Side-chain replacements in a minibinder against a group 1 truncated hemoglobin

The target is a group 1 truncated hemoglobin from Microbacteriaceae, or possibly one domain of that protein. Its binding site is mostly helical, with a few loops, and is lined by aromatic and aliphatic side chains with polar and charged ones among them.

Target sequence: MSVYDEIGGDAAVSLAVESFYDRVMADATLSPYFEGMNLHAIKDHQRDFFTVLLDGPEVYDGRSMRNAHAGLHITDEVFTRTLQHLAATLDELDVTPPLKDQVLRRIEVMRAAIVEVR

The binder has 72 residues and meets the site with two helices.

Starting binder sequence: SEEKEKRKKKRREEMEALSDKSAEKFQDWVIEEFRKGNGPLSEEDEARVAFMVFAYRVLFMLLIVFVEAAEN

Predicted structure:
Amino acid sequence: MSVYDEIGGDAAVSLAVESFYDRVMADATLSPYFEGMNLHAIKDHQRDFFTVLLDGPEVYDGRSMRNAHAGLHITDEVFTRTLQHLAATLDELDVTPPLKDQVLRRIEVMRAAIVEVR
Amino acid sequence: SEEKEKRKKKRREEMEALSDKSAEKFQDWVIEEFRKGNGPLSEEDEARVAFMVFAYRVLFMLLIVFVEAAEN
């Protein structure tokens, strides 16, 4: 039994992924990042990575990964708008205020690491 | 209890490690998709990769928190 299945699996994750990307694509500041891309393929691949890595033969072996965001920078505005869309997604899914706050707080910690400071 | 909190912390650490590994593989996939038709990445392509990887990590963090909530 995978961790993915324990949380309600495809139904819960798919609703969040779809709602979040719908909001991102409606945002004129964020949507250009996906211009010319097959968003359906991106979402499918994203879901595949969630499930394959949780269940797949490649088991985490304790090696420290240099994080994927090293050397990748986004603006403070892009970060903030992304959080706002996630918050709206969580509201749409009726996530309780304490749980929503927990999600947003943990993502906010990432800001210092990935936002380019001028 | 103290034992329940230790199990939650261990599960969180395992999920965060999976998140880091997963994001690295997702980044590799995104970069390869850009290269298939265009050769080396432009600065604009790098910014697009950066946002796609960030969005991926945001959604993975959501997954982690949902797993933690289900354990309660």

All structures and binding changes here are computed predictions, and none is confirmed by measurement. Each candidate is made from the working design, the best variant so far, and is judged against it.

The first candidate changes phenylalanine 60 to asparagine in the binder's second helix. Its predicted affinity stands far above that of the starting design. Phe60 rests against target Phe50, whereas Asn60 hydrogen bonds to target Gln46 and lies against Phe49. The binder's first helix also gains contacts, Met15 with target Leu53 and Ser19 and Ser22 with target Phe49, though some packing elsewhere is lost. A small amide plausibly suits the polar glutamine and lets the helices settle better than a bulky ring does. Asn60 enters the working design.

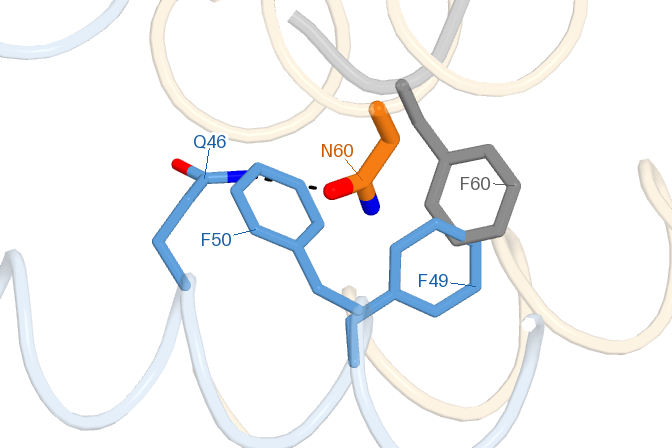
Phenylalanine 60 to asparagine, with the old side chain in gray, the new one in orange, and target Gln46, Phe49 and Phe50 in blue. Each close-up shows one of several predicted models, with close polar atoms joined by dashes; the description keeps to bonds found in a majority of the models.

The next candidate changes methionine 52 to arginine and glutamate 71 to lysine, both in the second helix. The predicted change in binding is a decrease. Arg52 keeps methionine's contacts with target Phe34 and Met37 and adds hydrogen bonds to the backbone of Tyr33 and Glu35. However, binder Arg48 loses its own bond to target Tyr33, and binder Glu33 and Phe34 leave target Met37. Position 71 touches target Val3 either way. The two arginines may compete, but neither replacement is tested alone.

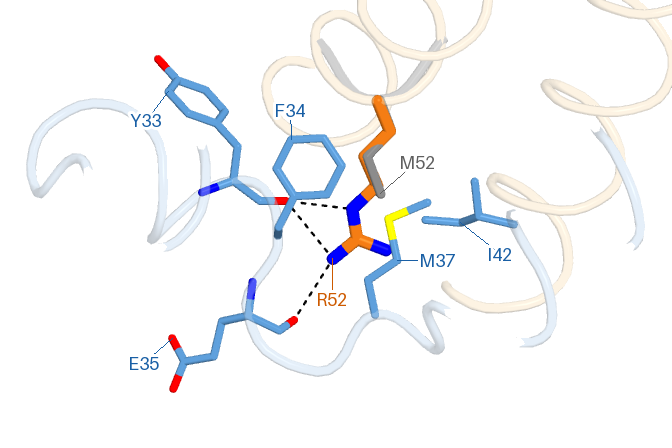
Methionine 52 to arginine, with target Tyr33, Phe34, Glu35 and Met37.

When arginine 48 is changed to tryptophan in the second helix, modelled affinity turns out much lower. Arg48 lies against target Tyr33 and hydrogen bonds to the backbone of Tyr33 and Glu35. Tryptophan keeps only the packing. Its large, rigid ring probably fits poorly at this junction of helix and loop, where the target offers polar backbone groups.

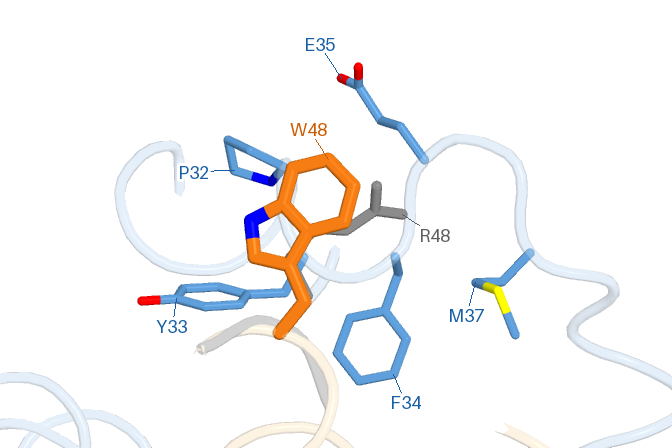
Arginine 48 to tryptophan, beside target Tyr33 and Glu35.

With tyrosine 56 changed to phenylalanine in the second helix, the binder is expected to hold the target as before. Removing the hydroxyl removes a hydrogen bond to the backbone of target His45. The ring still meets target His45 and Gln46, and the binder's backbone still bonds to Gln46, so the hydroxyl appears dispensable. A tie like this leaves the working design unchanged.

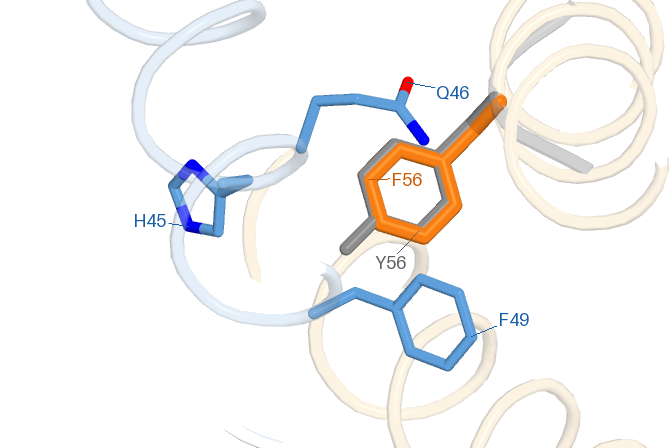
Tyrosine 56 to phenylalanine, with target His45, Gln46 and Phe49.

The predicted effect of changing leucine 59 to isoleucine, in the middle of the second helix, is neutral. Leucine sits among target Val17, Phe20, Tyr21 and Gln46, while isoleucine reaches only Phe20 and Gln46. The pocket seems to accept another hydrophobic shape, perhaps helped by new contacts from binder Arg11 and Ile64 to target Leu53.

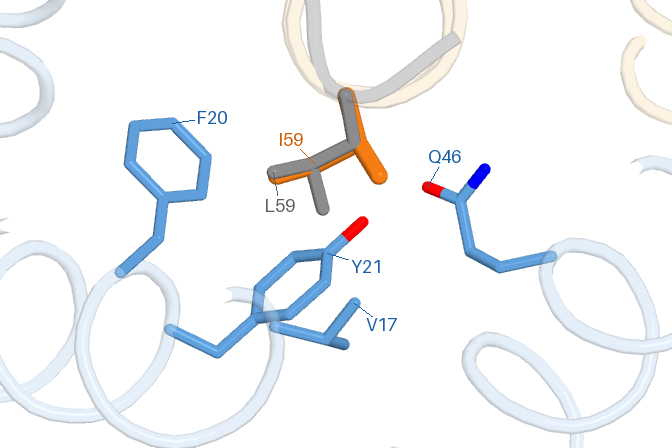
Leucine 59 to isoleucine, among target Val17, Phe20, Tyr21 and Gln46.

Another candidate changes alanine 47 to leucine and phenylalanine 66 to tyrosine, both in the second helix. Its computed binding is likely equal to that of the working design. Position 47 only grazes the target with either residue. Phe66 contacts target Ile7, Leu90, Leu99 and Val103, while Tyr66 keeps Ile7 and shifts toward Gly9, Val13 and Phe50. One set of ring contacts may simply substitute for another.

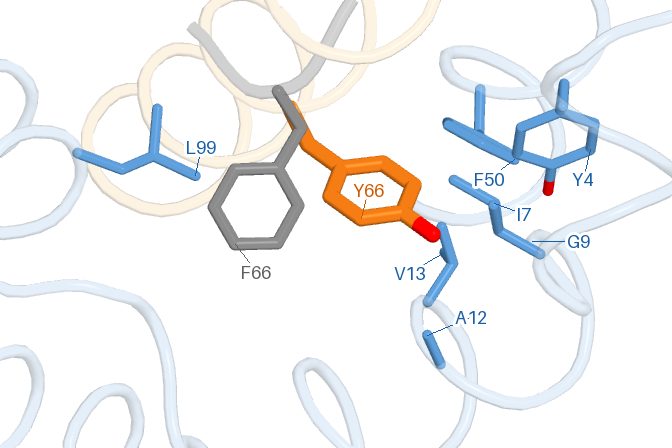
Phenylalanine 66 to tyrosine, with target Ile7, Gly9, Val13, Phe50 and Leu99.

After lysine 21 is changed to tyrosine in the first helix, predicted affinity stands level with that of the working design. Lysine leans on target Tyr60, but tyrosine finds no lasting partner. The lysine contact evidently matters little, and placing one aromatic ring near another does not ensure that they meet.

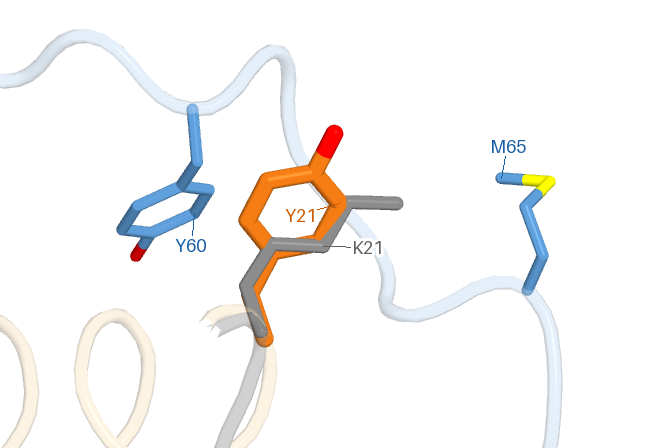
Lysine 21 to tyrosine, near target Tyr60 and Met65.

For alanine 17 to glutamine, also in the first helix, the prediction is no change in binding. Alanine only brushes target Tyr60, and the longer glutamine makes no persistent contact. This position appears to lie too far toward the rim for the extra length to help.

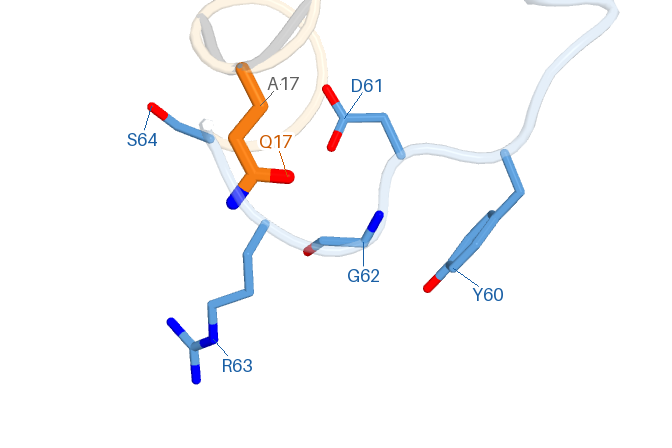
Alanine 17 to glutamine, near the target stretch from Tyr60 to Ser64.

The next candidate changes arginine 11 to phenylalanine in the first helix and arginine 48 to glycine in the second. Modelled affinity turns out lower. Position 11 goes from a glancing contact with target Leu53 to no steady contact. Gly48 loses the hydrogen bonds to target Tyr33 and Glu35 and most of the packing on Tyr33. Since glycine also tends to destabilize helices, position 48 is the likelier cause, although the pair cannot be separated.

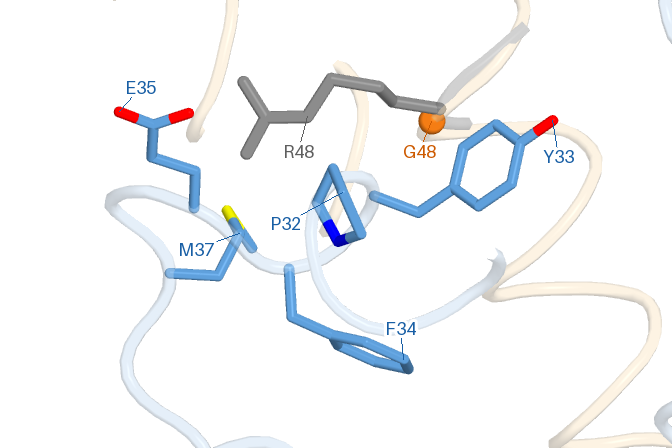
Arginine 48 to glycine, beside target Tyr33 and Glu35.

With alanine 23 changed to leucine in the first helix and glutamate 68 to lysine in the second, the binder is predicted to hold the target more loosely. Ala23 scarcely reaches target His69, and Leu23 has no stable partner. Glu68 forms a salt bridge with target Arg106, whereas Lys68 puts a positive charge beside that positive side chain. Trading attraction for repulsion is a reasonable explanation, though Leu23 may contribute.

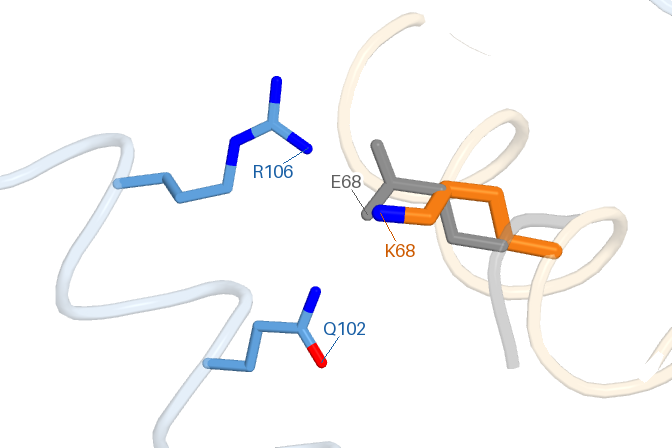
Glutamate 68 to lysine, with target Gln102 and Arg106.

The computed effect of changing leucine 59 to arginine is a large reduction in binding. Arginine still touches target Val17 and Gln46, and even hydrogen bonds to the Gln46 backbone, but loses the rings of Phe20 and Tyr21. Because isoleucine is tolerated here, the probable problem is burying a long, charged side chain in a hydrophobic pocket. A new hydrogen bond rarely repays the cost of stripping water from a charge.

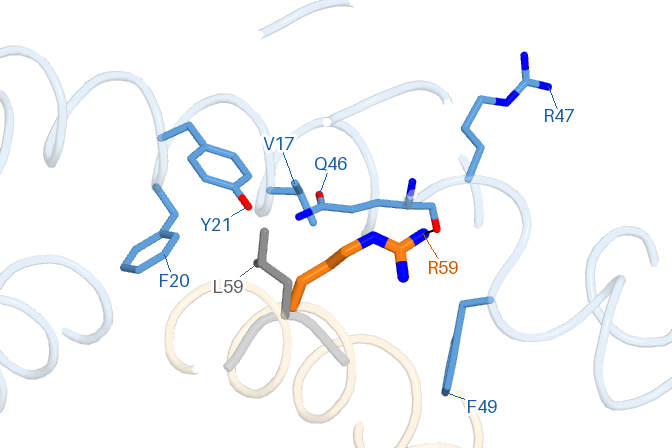
Leucine 59 to arginine, among target Val17, Phe20, Tyr21 and Gln46.

Changing alanine 47 to methionine gives predicted binding that likely matches the working design's. Both side chains only skim target Tyr33. As with leucine at this position, the added hydrophobic bulk seems to find nothing to fill.

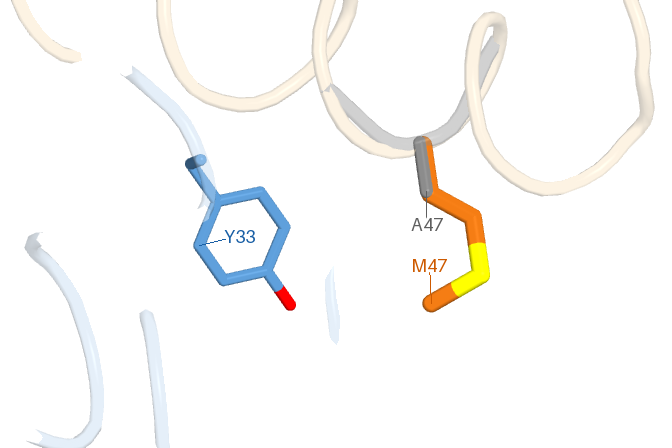
Alanine 47 to methionine, near target Tyr33.

Another candidate changes serine 19 to alanine in the first helix and valine 65 to glutamate in the second. Its modelled affinity stands level with that of the working design. Position 19 stays against target Phe49. Val65 touches target Gln102, Val103 and Arg106, and Glu65 keeps these neighbors while forming a hydrogen bond to Gln102 and a salt bridge to Arg106. Binder Glu16 loses its own bridge to that arginine, so the target may merely be swapping partners.

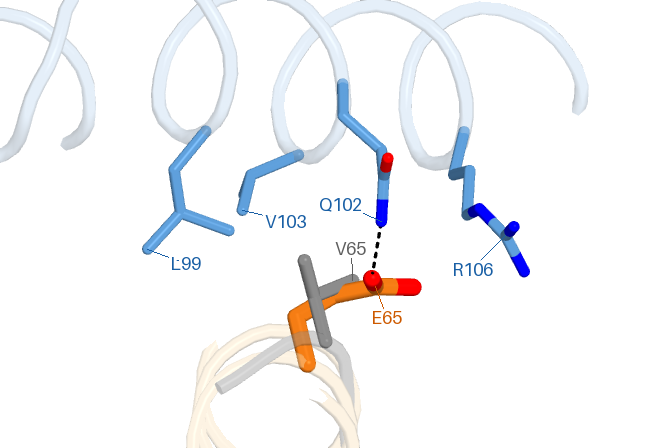
Valine 65 to glutamate, with target Leu99, Gln102, Val103 and Arg106.

The next candidate changes phenylalanine 34 to leucine in the first helix and leucine 63 to glutamine in the second. The predicted change in binding is an increase. Binder Leu34 retains little of phenylalanine's contact with target Met37. Leu63 touches target Phe50 and Leu53, whereas Gln63 fits among Val13, Gln46, Phe49 and Phe50 and hydrogen bonds to both the side chain and backbone of Gln46. Nearby, binder Leu62 gains target Ala16 and binder Ile64 gains target Leu53. The contacts point toward Gln63, but no variant isolates it. Both replacements join Asn60 in the working design.

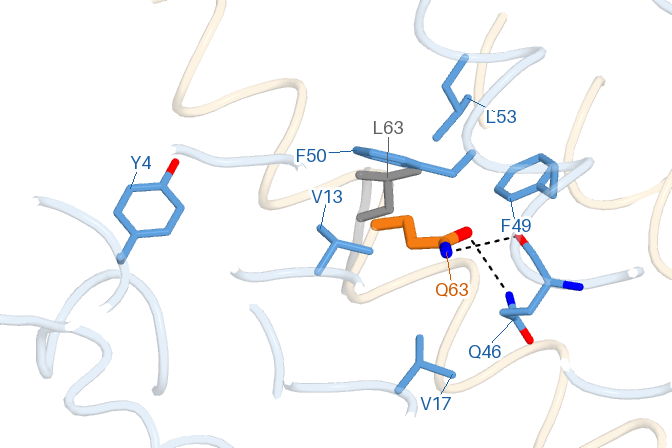
Leucine 63 to glutamine, among target Val13, Gln46, Phe49, Phe50 and Leu53.

When tryptophan 29 is changed to isoleucine and glutamate 33 to valine, both in the first helix, predicted affinity turns out unchanged. Trp29 covers target Met37, Ala41, Ile42 and His45, while Ile29 hardly reaches His45. Binder position 33 meets target Met37 either way, and binder Gln63 loses its bond to the side chain of target Gln46. The contacts do not explain why these losses cost so little.

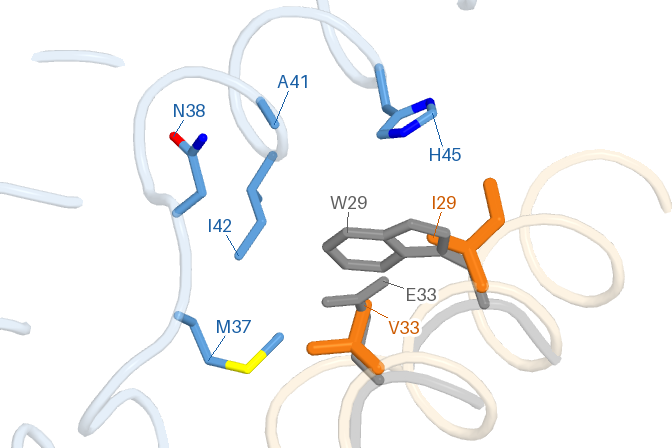
Tryptophan 29 to isoleucine and glutamate 33 to valine, with target Met37, Ala41, Ile42 and His45.

With serine 19 changed to alanine on its own, the binder is expected to bind as before. Either small side chain sits against target Phe49, and no other contacts change. The serine hydroxyl appears to add nothing beside this ring.

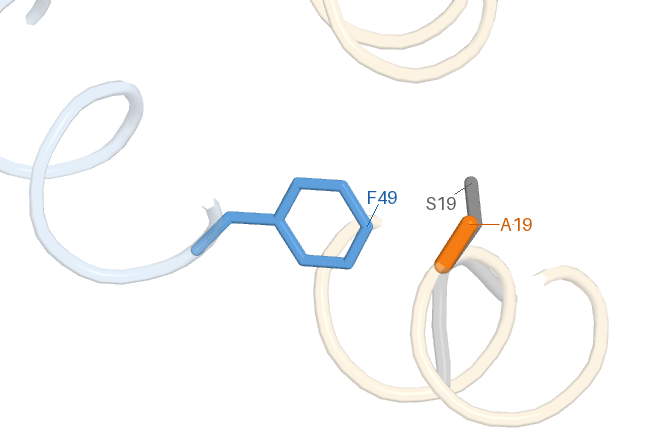
Serine 19 to alanine, beside target Phe49.

Another candidate changes arginine 48 to histidine and tyrosine 56 to alanine. The modelled effect on binding is neutral. His48 keeps the packing and backbone hydrogen bond with target Tyr33 but loses the bond to Glu35, so it may be an adequate polar substitute. Ala56 gives up tyrosine's hold on target His45 and only brushes Tyr21 and Gln46. Unless the replacements offset each other, that ring matters less than its contacts suggest.

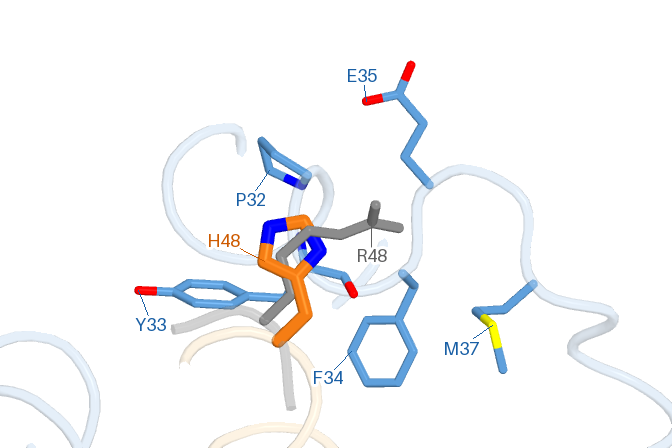
Arginine 48 to histidine, beside target Tyr33 and Glu35.

The next candidate changes aspartate 28 to leucine in the first helix and leucine 62 to aspartate in the second. Its computed binding is likely equal to that of the working design. Position 28 loses a marginal contact with target Arg66, and position 62 moves from target Ala16 to Val103. Binder Gln63 loses its contact with target Val13 and its hydrogen bonds to Gln46, a reason for caution in crediting those bonds with the earlier gain. The contacts leave unclear why a charge is tolerated among these nonpolar neighbors.

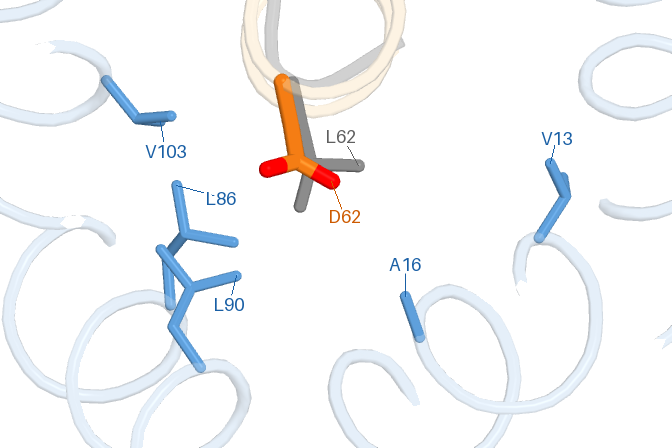
Leucine 62 to aspartate, among target Val13, Ala16, Leu86, Leu90 and Val103.

After arginine 48 is changed to lysine, predicted affinity stands level with that of the working design. Lysine lies along target Tyr33 without arginine's hydrogen bonds to the Tyr33 and Glu35 backbone. Losing those bonds is therefore unlikely to be the whole reason that the tryptophan and glycine candidates fare poorly, although they come from an earlier working design. What the tolerated residues share is a polar side chain that can rest on the target's tyrosine.

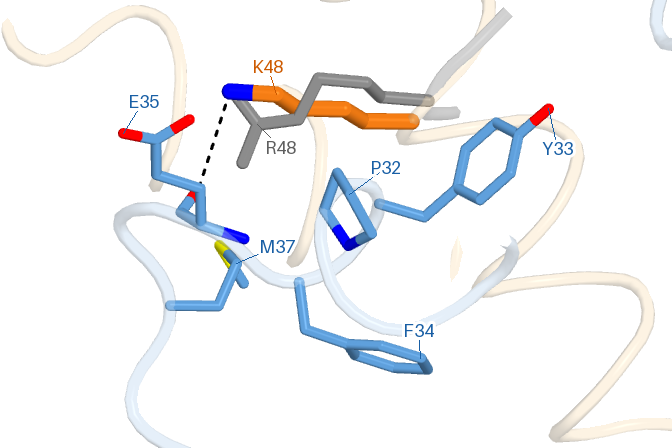
Arginine 48 to lysine, beside target Tyr33 and Glu35.

The best design overall carries phenylalanine 34 to leucine, phenylalanine 60 to asparagine and leucine 63 to glutamine. Its predicted binding is far better than that of the start, and its interface is modelled with confidence.

Final binder sequence: SEEKEKRKKKRREEMEALSDKSAEKFQDWVIEELRKGNGPLSEEDEARVAFMVFAYRVLNMLQIVFVEAAEN

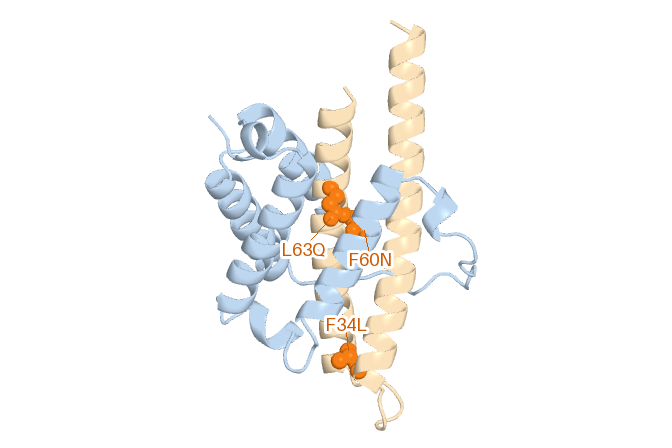
The whole final complex, with the target in pale blue, the binder in pale orange and the side chains that differ from the start as orange spheres.

Against this target, the predictions favor an interface carried mainly by the binder's second helix. Its Phe51, Phe54 and Val58 lie in hydrophobic parts of the site, though no candidate tests them, and binder position 59 favors leucine or isoleucine against target Phe20. Within this largely nonpolar face, target Gln46 is best met by neutral amides, most clearly asparagine at binder position 60 and probably glutamine at 63. Binder position 48 favors arginine, lysine or histidine against target Tyr33, and position 68 appears to favor an acid near target Arg106. On the first helix, a small residue at 19 suits target Phe49.

The predictions show no gain from enlarging the binder's peripheral positions 17, 21 and 47. They argue most strongly against phenylalanine at 60, arginine at 59 and tryptophan at 48. On the weaker evidence of paired replacements, they also disfavor glycine at 48, arginine at 52 and lysine at 68.